Scientist: The binder covers a largely hydrophobic surface, part helix and part strand, on 2-amino-4-hydroxy-6-hydroxymethyldihydropteridine pyrophosphokinase from Helicobacteraceae.

The target sequence is MIIAPLGENRALCYDKFFPSPFRPSSKRYEVVIGVGGNLGEVPRSLQGLFRALQKAKRVDIISTSPLYYNPAFGYTEQAPFYNATMRLGWSGGYGEFFAYTSYLERRFGRPRKRAFKNAPRSLDIDILFFDGMKIKTPSLTIPHPCWAERDFVLIPLMLDS

The starting design, a helical minibinder of 87 residues, is QLKFFREISSSFKRLFKLFLKFLKSGSKEDFKKFERAAKNFIKINQKKLKKLKKKGDDPKEIKPLETVLKLVKELLKYAKELYKKKN

Backbone model:
Amino acid sequence: MIIAPLGENRALCYDKFFPSPFRPSSKRYEVVIGVGGNLGEVPRSLQGLFRALQKAKRVDIISTSPLYYNPAFGYTEQAPFYNATMRLGWSGGYGEFFAYTSYLERRFGRPRKRAFKNAPRSLDIDILFFDGMKIKTPSLTIPHPCWAERDFVLIPLMLDS
Amino acid sequence: QLKFFREISSSFKRLFKLFLKFLKSGSKEDFKKFERAAKNFIKINQKKLKKLKKKGDDPKEIKPLETVLKLVKELLKYAKELYKKKN
């Protein structure tokens, strides 16, 4: 892993899969997700996620950002976060994709029952964009309502090729 | 909004390349290239930000520009500190 310090306890980290080179996709939709966590060896978990997506018949990986190492939001006691973005081709609908990302969070994260408000986070996957669609349901808003407000989203997103 | 973000992302990536080159070399030449580019980036985009705020434009256009400007200012400060430590 190559580390580029940014000051103020932030860095960009470069590994085998983050960033990945651009590859075109012929899948129906282009989707952008934000991924991140601060529990366990997060870069290893994100490499596992990448490999799982490589094997998924309905998914093409178009590109990924470097890893963005940053302080835990709202906590000084939590481990720092690693965040990245992934640009994917997807053959299904947005509902199927939301279900798929929920499955991936369970597969690559720890059990999700939080006894405490301040508990460390497992792997999180947020859908930032689903093609050019605007979607608002009780459980899903696309584009993600905070994509433009969060440094840990914007910085990887700008660097995603 | 996608076009705006794409343009600022391209500009930022070019600047960030210069930052990384300075981090690797530590040279006066690479520092000065990054510093000049960062100051120009700040000048141009602060002007754009003032224009957007005056128009009362969508916060989703203003907020990314504010975030990127904050980041570039922090990188410039950090680069100056690194350069002073070596010289």
């Amino acid at each position: 892993m190559i580390i580029a310090p940014l000051g103020e306890n932030r860095a960009l980290c470069y590994d085998k899969f983050f960033p990945s080179p651009f590859r075109p996709s012929s899948k129906r939709y282009e989707v952008v997700i934000g991924v991140g966590g601060n529990l366990g060896e997060v870069p290893r978990s994100l490499q596992g996620l990448f490999r799982a997506l490589q094997k998924a018949k309905r998914v093409d990986i178009i590109s990924t950002s470097p890893l963005y190492y940053n302080p835990a939001f709202g906590y000084t006691e939590q481990a720092p976060f690693y965040n990245a973005t992934m640009r994917l081709g997807w053959s299904g609908g947005y509902g199927e994709f939301f279900a798929y990302t929920s499955y991936l969070e369970r597969r690559f994260g720890r059990p999700r029952k939080r006894a405490f408000k301040n508990a460390p986070r497992s792997l999180d996957i947020d859908i930032l964009f689903f093609d050019g669609m605007k979607i608002k349901t009780p459980s899903l808003t696309i584009p993600h309502p905070c994509w433009a407000e969060r440094d840990f989203v914007l910085i990887p997103l700008m660097l995603d090729s | 909004q996608l076009k705006f973000f794409r343009e600022i992302s391209s500009s930022f990536k070019r600047l960030f390349k210069l930052f990384l080159k300075f981090l690797k070399s530590g040279s006066k030449e690479d520092f000065k290239k990054f510093e000049r580019a960062a100051k120009n980036f700040i000048k141009i985009n602060q002007k754009k930000l003032k224009k957007l705020k005056k128009k009362g434009d969508d916060p989703k256009e203003i907020k990314p520009l504010e975030t990127v400007l904050k980041l570039v200012k922090e990188l410039l400060k950090y680069a100056k500190e690194l350069y002073k430590k070596k010289n």

How do they meet?

Colleague: All structures and outcomes here are computed, not measured. The binder's first and third helices cover the target's helical patch from Trp147 to Leu159 and its strand around Leu6.

Scientist: What does histidine in place of Leu20, in the binder's first helix, do?

Colleague: Predicted binding is sharply reduced. Leucine only grazes the target's Ala4 and Tyr14, whereas histidine packs against both, so the contacts don't explain the loss.

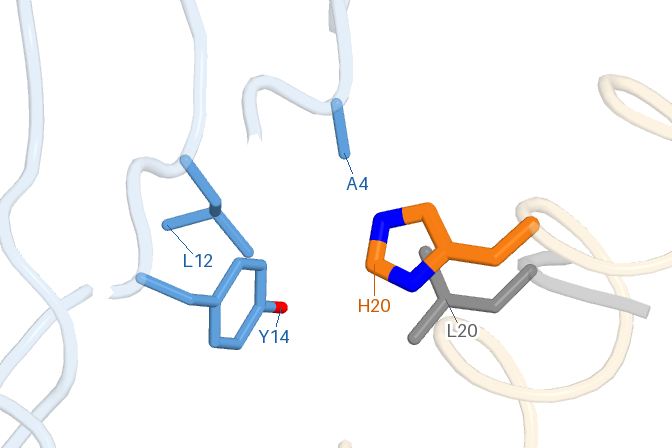
Histidine in place of Leu20 near Ala4, Leu12 and Tyr14, with the old side chain gray, the new one orange and target residues blue. Only one of the repeated predictions is pictured each time, with dashes for its possible hydrogen bonds; the text goes by what most predictions agree on, which may be fewer bonds.

Scientist: And leucine in place of Ile8, on the same helix?

Colleague: Predicted binding is unchanged. Neither side chain keeps hold of the target, and the starting design remains the working design.

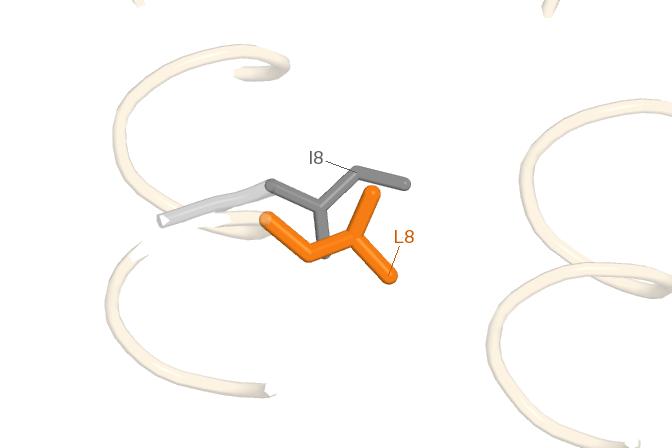
Leucine in place of Ile8, with no target residue close enough to draw.

Scientist: In the third helix, what about isoleucine in place of Leu75 and phenylalanine in place of Tyr78?

Colleague: Expected affinity stays about level, so neither is kept. Isoleucine nearly lets go of the target's Leu6, but phenylalanine covers Pro5, Leu6 and Gly7 as tyrosine does, suggesting the hydroxyl is dispensable.

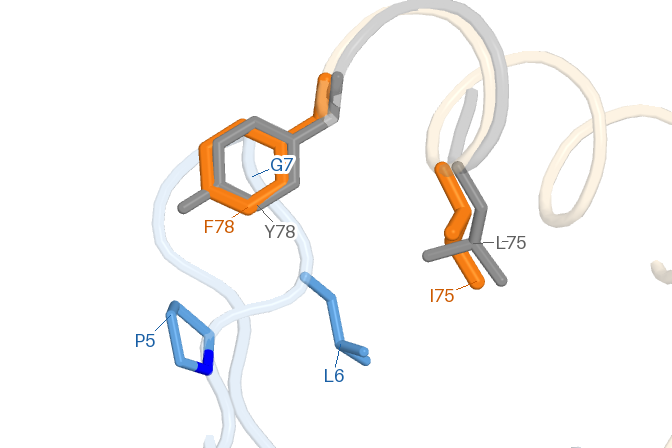
Isoleucine in place of Leu75 and phenylalanine in place of Tyr78, beside the target's Pro5, Leu6 and Gly7.

Scientist: The next candidate has leucine in place of Phe12, methionine in place of Leu23 and tryptophan in place of Leu75.

Colleague: That is expected to reduce affinity. Phe12 spans the target's Met158 and Leu159, but the smaller leucine reaches only Leu159. Methionine settles on Pro5, and tryptophan keeps the Leu6 contact, which the binder's Phe16 loses. Thinner hydrophobic packing may be responsible, though no change is isolated.

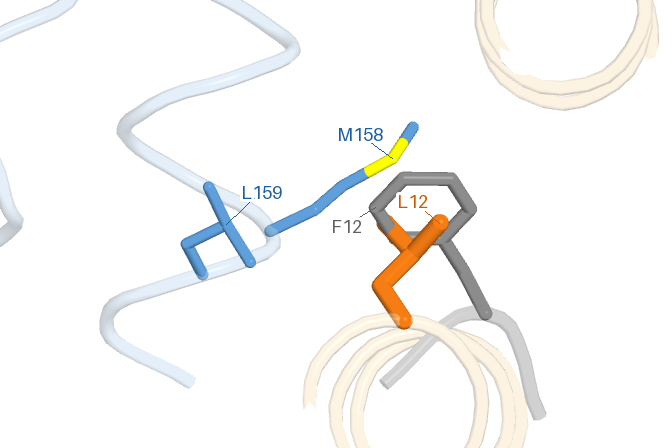
Leucine in place of Phe12, beside the target's Met158 and Leu159.

Scientist: What of isoleucine in place of Lys60 and methionine in place of Pro64, in the third helix?

Colleague: Predicted binding is improved, and this becomes the working design. Lysine just brushes the target's Pro145 and Ala148, while isoleucine rests on Trp147. Methionine keeps proline's contacts with Ala148 and Leu154 and also reaches Trp147. Covering that large ring with nonpolar side chains plausibly helps, as may removing a proline from a helix.

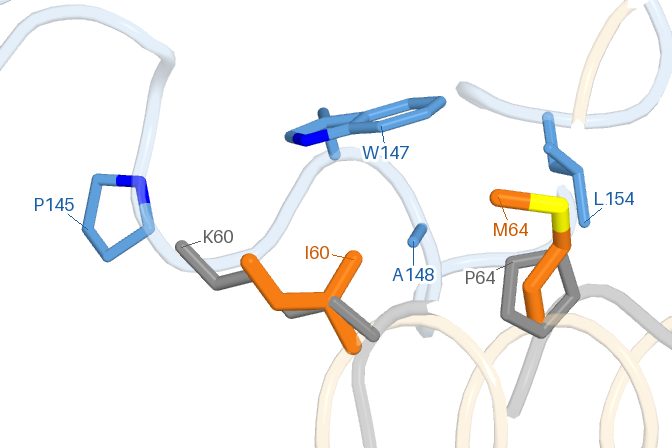
Isoleucine in place of Lys60 and methionine in place of Pro64, near the target's Pro145, Trp147, Ala148 and Leu154.

Scientist: From there, how about leucine in place of Met64 and tyrosine in place of Glu74?

Colleague: Expected affinity falls steeply. Leucine loses the target's Trp147 and Ala148 and hardly meets Leu154. Tyrosine trades a salt bridge with Arg10 for packing along Leu6, Gly7 and Glu8, plus a hydrogen bond to the Glu8 backbone. Leucine's shorter reach is a suspect, but either change could contribute.

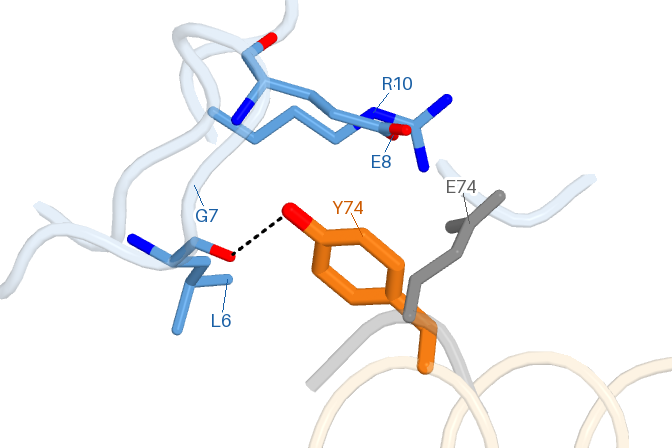
Tyrosine in place of Glu74, beside the target's Leu6, Gly7, Glu8 and Arg10.

Scientist: Suppose we have glutamine in place of Lys13, tyrosine in place of Leu23 and isoleucine in place of Leu71.

Colleague: Predicted binding is essentially unchanged, so the working design stands. Glutamine turns a glancing contact into a hydrogen bond with the target's Met158 backbone. Tyrosine keeps Pro5 but loses Ala4, and isoleucine adds Asp151 to the existing Ile155 contact. Gains and losses may cancel.

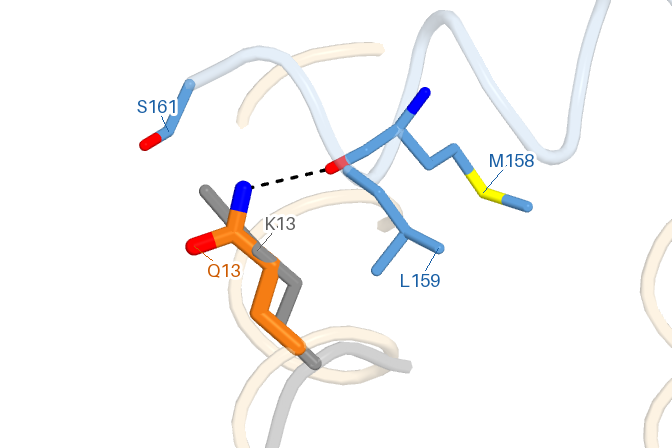
Glutamine in place of Lys13, near the target's Met158, Leu159 and Ser161.

Scientist: Does histidine in place of Leu20 behave differently in this working design?

Colleague: It is again expected to reduce affinity, though less severely. Leucine skims the target's Ala4 and Tyr14, and histidine skims only Ala4. Such faint contacts explain little; perhaps the polar ring disturbs the binder's own packing.

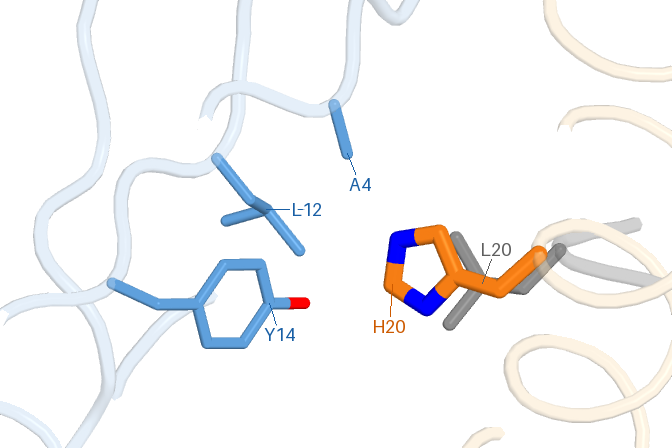
Histidine in place of Leu20, near the target's Ala4, Leu12 and Tyr14.

Scientist: What about tryptophan in place of Met64 and leucine in place of Tyr78?

Colleague: Predicted binding is greatly reduced. Tryptophan leaves the target's Trp147 and Ala148, lying on Leu154 and Met158, and the binder's Phe5 loses Leu154, possibly through crowding. Leucine keeps only Leu6 of tyrosine's three partners. Both ends of the interface give something up.

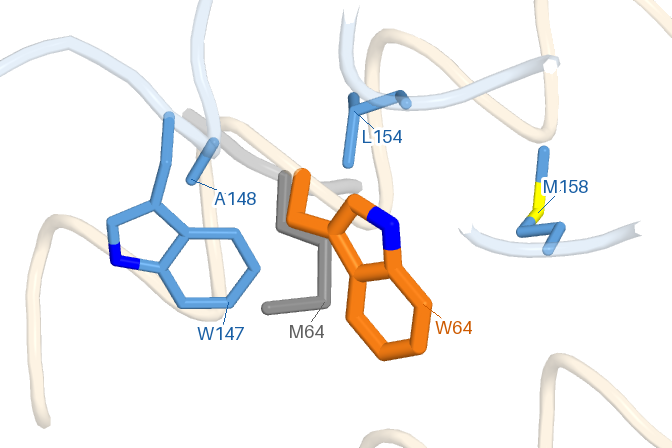
Tryptophan in place of Met64, near the target's Trp147, Ala148, Leu154 and Met158.

Scientist: And isoleucine in place of Leu71 on its own?

Colleague: That is expected to enhance affinity, and it joins the working design. Isoleucine packs against the target's Asp151 as well as Ile155, and the binder's Thr67 gains a hydrogen bond to the Ala148 backbone, although Met64 slips off Ala148 and Leu154. Branching nearer the backbone may seat the helix better. Earlier, the accompanying changes at 13 and 23 apparently offset this benefit.

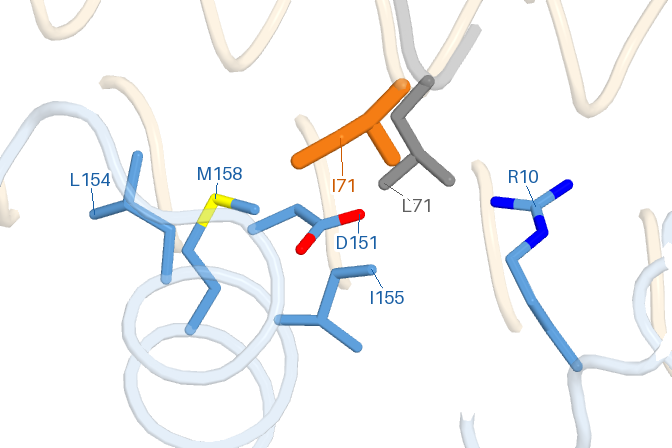
Isoleucine in place of Leu71, among the target's Arg10, Asp151, Leu154, Ile155 and Met158.

Scientist: How does a candidate fare with arginine in place of Phe12, glutamate in place of Lys13 and isoleucine in place of Met64?

Colleague: Its predicted binding is reduced. Arginine hydrogen-bonds to the backbone of the target's Met158 and Asp160, but neither it nor glutamate retains Leu159, and lysine's hydrogen bond to Ser161 disappears. Isoleucine keeps Trp147 and adds Leu154 and Met158. The binder shifts, complicating blame, but charge seems a poor substitute for a ring on this greasy patch.

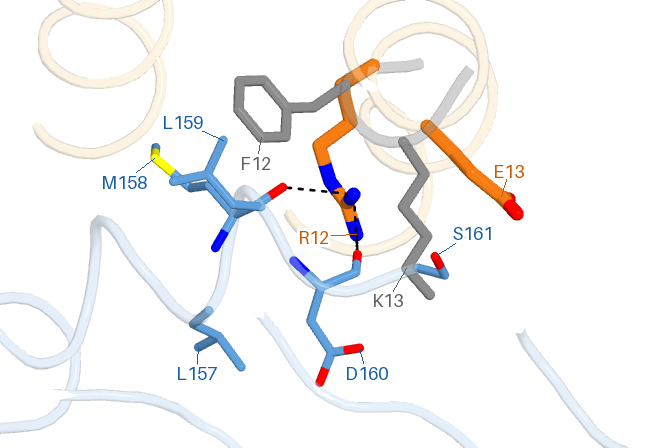
Arginine in place of Phe12 and glutamate in place of Lys13, near the target's Leu157 through Ser161, with the old binder laid onto the new pose.

Scientist: Take leucine in place of Gln1, valine in place of Phe16 and alanine in place of Leu23.

Colleague: Expected affinity hardly moves, and none is carried forward. Position 1 grazes the target's Trp147 either way. Valine keeps Leu159 but loses Leu6 and Leu12, and alanine loses Ala4 and Pro5. New packing, of the binder's Phe12 on Ile155 and Met64 on Leu154, may compensate.

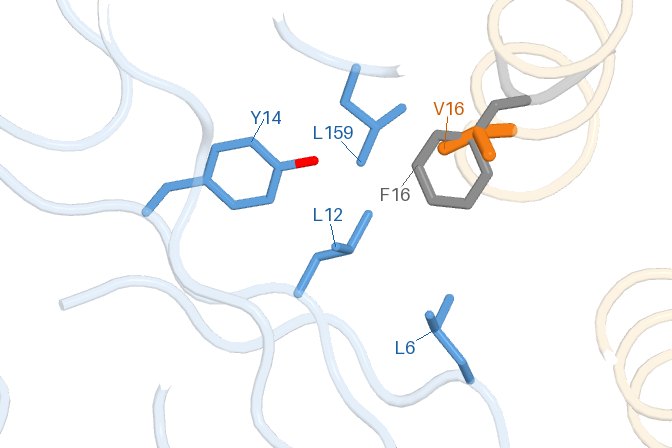
Valine in place of Phe16, near the target's Leu6, Leu12, Tyr14 and Leu159.

Scientist: What does arginine in place of Lys63, in the third helix, do?

Colleague: It lowers expected affinity. Both side chains pack against the target's Glu149 and form a salt bridge with it. The binder's Lys13 loses Leu159 while Met64 regains Ala148 and Leu154, so the contacts offer no clear reason.

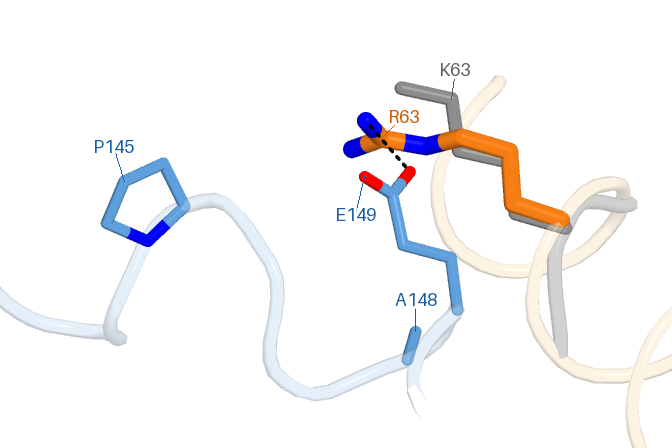
Arginine in place of Lys63, near the target's Pro145, Ala148 and Glu149.

Scientist: And threonine in place of Tyr78?

Colleague: Predicted binding is reduced. Threonine keeps the target's Leu6 and Gly7 and hydrogen-bonds to the Leu6 backbone, while the binder's Lys77 gains a salt bridge with Glu8. But Pro5 is lost. Aromatic rings stack well on proline, and the polar gains apparently cannot replace that.

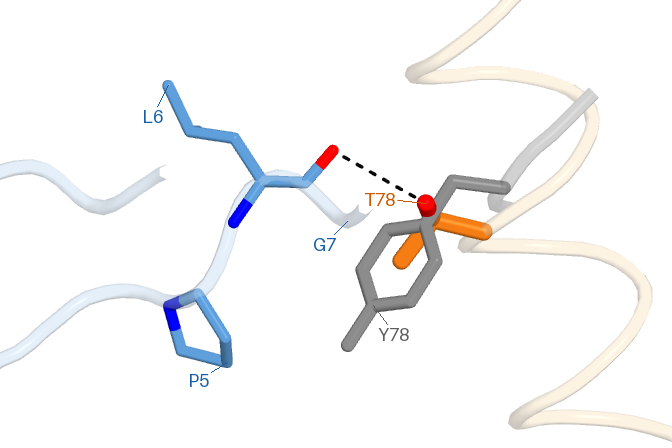
Threonine in place of Tyr78, beside the target's Pro5, Leu6 and Gly7.

Scientist: What about isoleucine in place of Lys63 with tryptophan in place of Tyr78?

Colleague: Predicted binding is unchanged, so the working design stays. Isoleucine gives up the salt bridge but packs on the target's Ala148 and Glu149. Tryptophan covers all three of tyrosine's partners and hydrogen-bonds to the Pro5 backbone, consistent with that site suiting a ring.

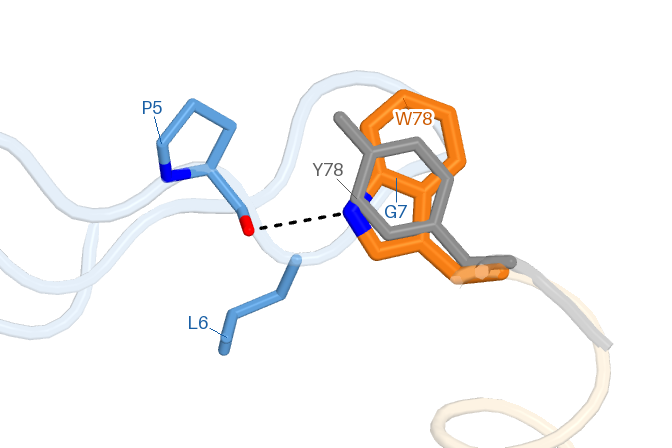
Tryptophan in place of Tyr78, beside the target's Pro5, Leu6 and Gly7.

Scientist: Then arginine in place of Gln1 and isoleucine in place of Leu23?

Colleague: The pair is expected to reduce affinity. Arginine, like glutamine, only skirts the target's Trp147, and isoleucine loses Ala4 and Pro5. Alanine loses those too in a candidate that holds level, so the likelier cause is a shift of the binder, which takes its Phe16 off Leu6 and Ile60 off Trp147.

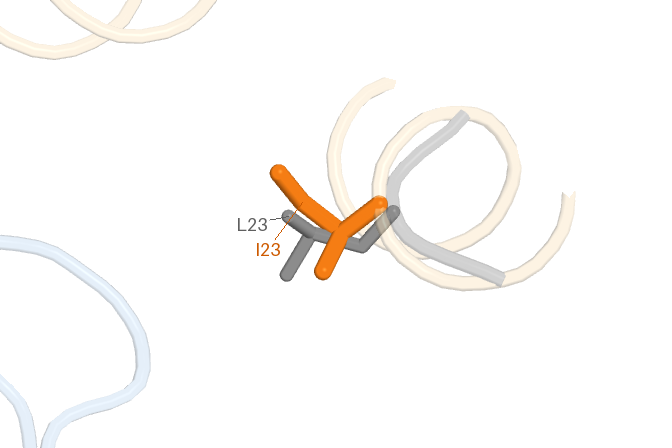
Isoleucine in place of Leu23, with the old binder laid onto the new pose and no target residue close enough to draw.

Scientist: Consider tyrosine in place of Phe19, asparagine in place of Lys50 and isoleucine in place of Glu74.

Colleague: Predicted binding is improved, and all three enter the working design. Tyrosine exchanges packing on the target's Leu6 for a hydrogen bond to the Pro5 backbone. Position 50, in the second helix, makes no lasting contact either way. Isoleucine drops the Arg10 salt bridge and packs on Gly7 and Glu8, possibly helping by removing a negative charge near Glu8. The credit cannot be divided.

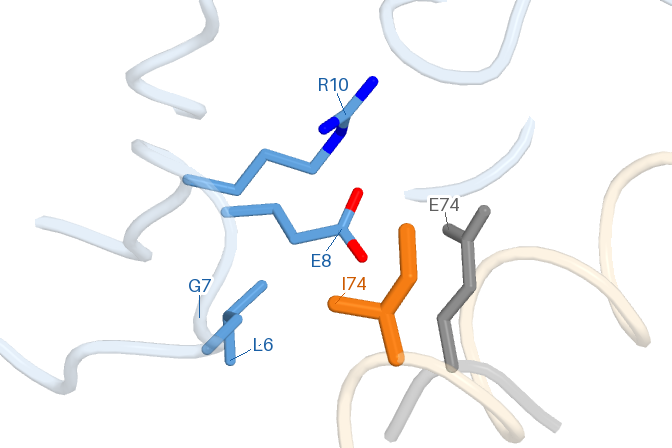
Isoleucine in place of Glu74, beside the target's Leu6, Gly7, Glu8 and Arg10.

Scientist: And valine in place of Ile8 with valine in place of Leu75?

Colleague: Expected affinity is much the same, and neither is adopted. The smaller side chains still reach the target's Met158 and Leu6, respectively.

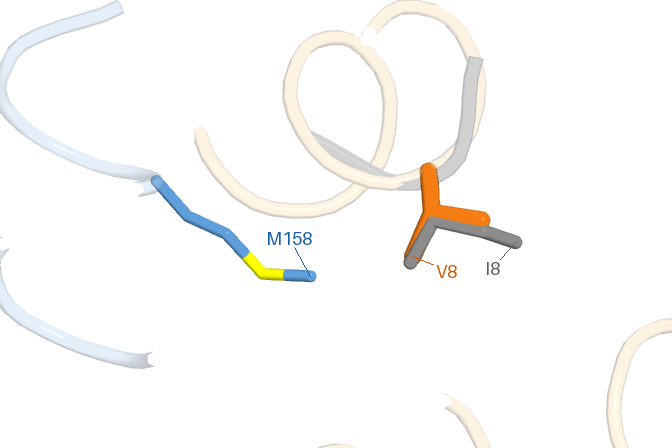
Valine in place of Ile8, beside the target's Met158.

Scientist: Which design comes out best overall?

Colleague: The one carrying Tyr19, Asn50, Ile60, Met64, Ile71 and Ile74. Its predicted binding is greatly improved over the start, and its interface is modelled with confidence.

Its sequence is QLKFFREISSSFKRLFKLYLKFLKSGSKEDFKKFERAAKNFIKINQKKLNKLKKKGDDPIEIKMLETVLKIVKILLKYAKELYKKKN

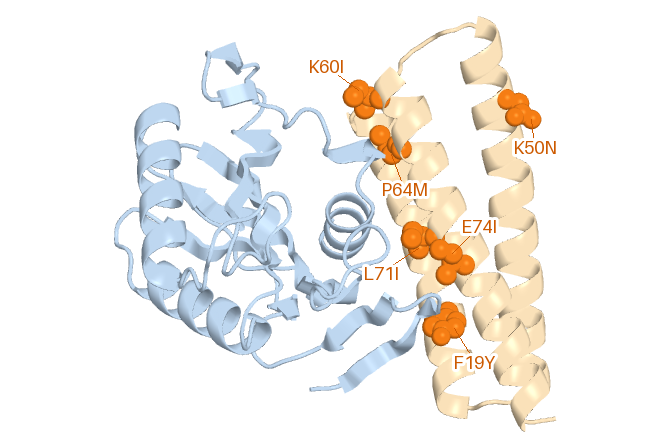
The whole final complex, with the target pale blue, the binder pale orange and side chains that differ from the start as orange spheres.

Scientist: So what does this target want from a binder?

Colleague: The predictions favor broad nonpolar cover. On the target's helical patch, that means the binder's Phe5 and Phe12 over Met158 and its neighbors, Ile60 and flexible Met64 on Trp147, and Ile71 against Asp151 and Ile155. On the strand, they favor an aromatic ring at 78 over Pro5, Leu6 and Gly7, with Tyr19 and Ile74 helpful in combination. Backbone hydrogen bonds from the binder's Lys13, Tyr19 and Thr67 supplement the packing, while the salt bridges at 63 and 74 appear negotiable. Positions 8 and 75 tolerate modest aliphatic swaps.

They disfavor histidine at 20, arginine at 63 and threonine at 78. Replacing Phe12 or Met64 also looks risky, although that evidence comes only from combined changes.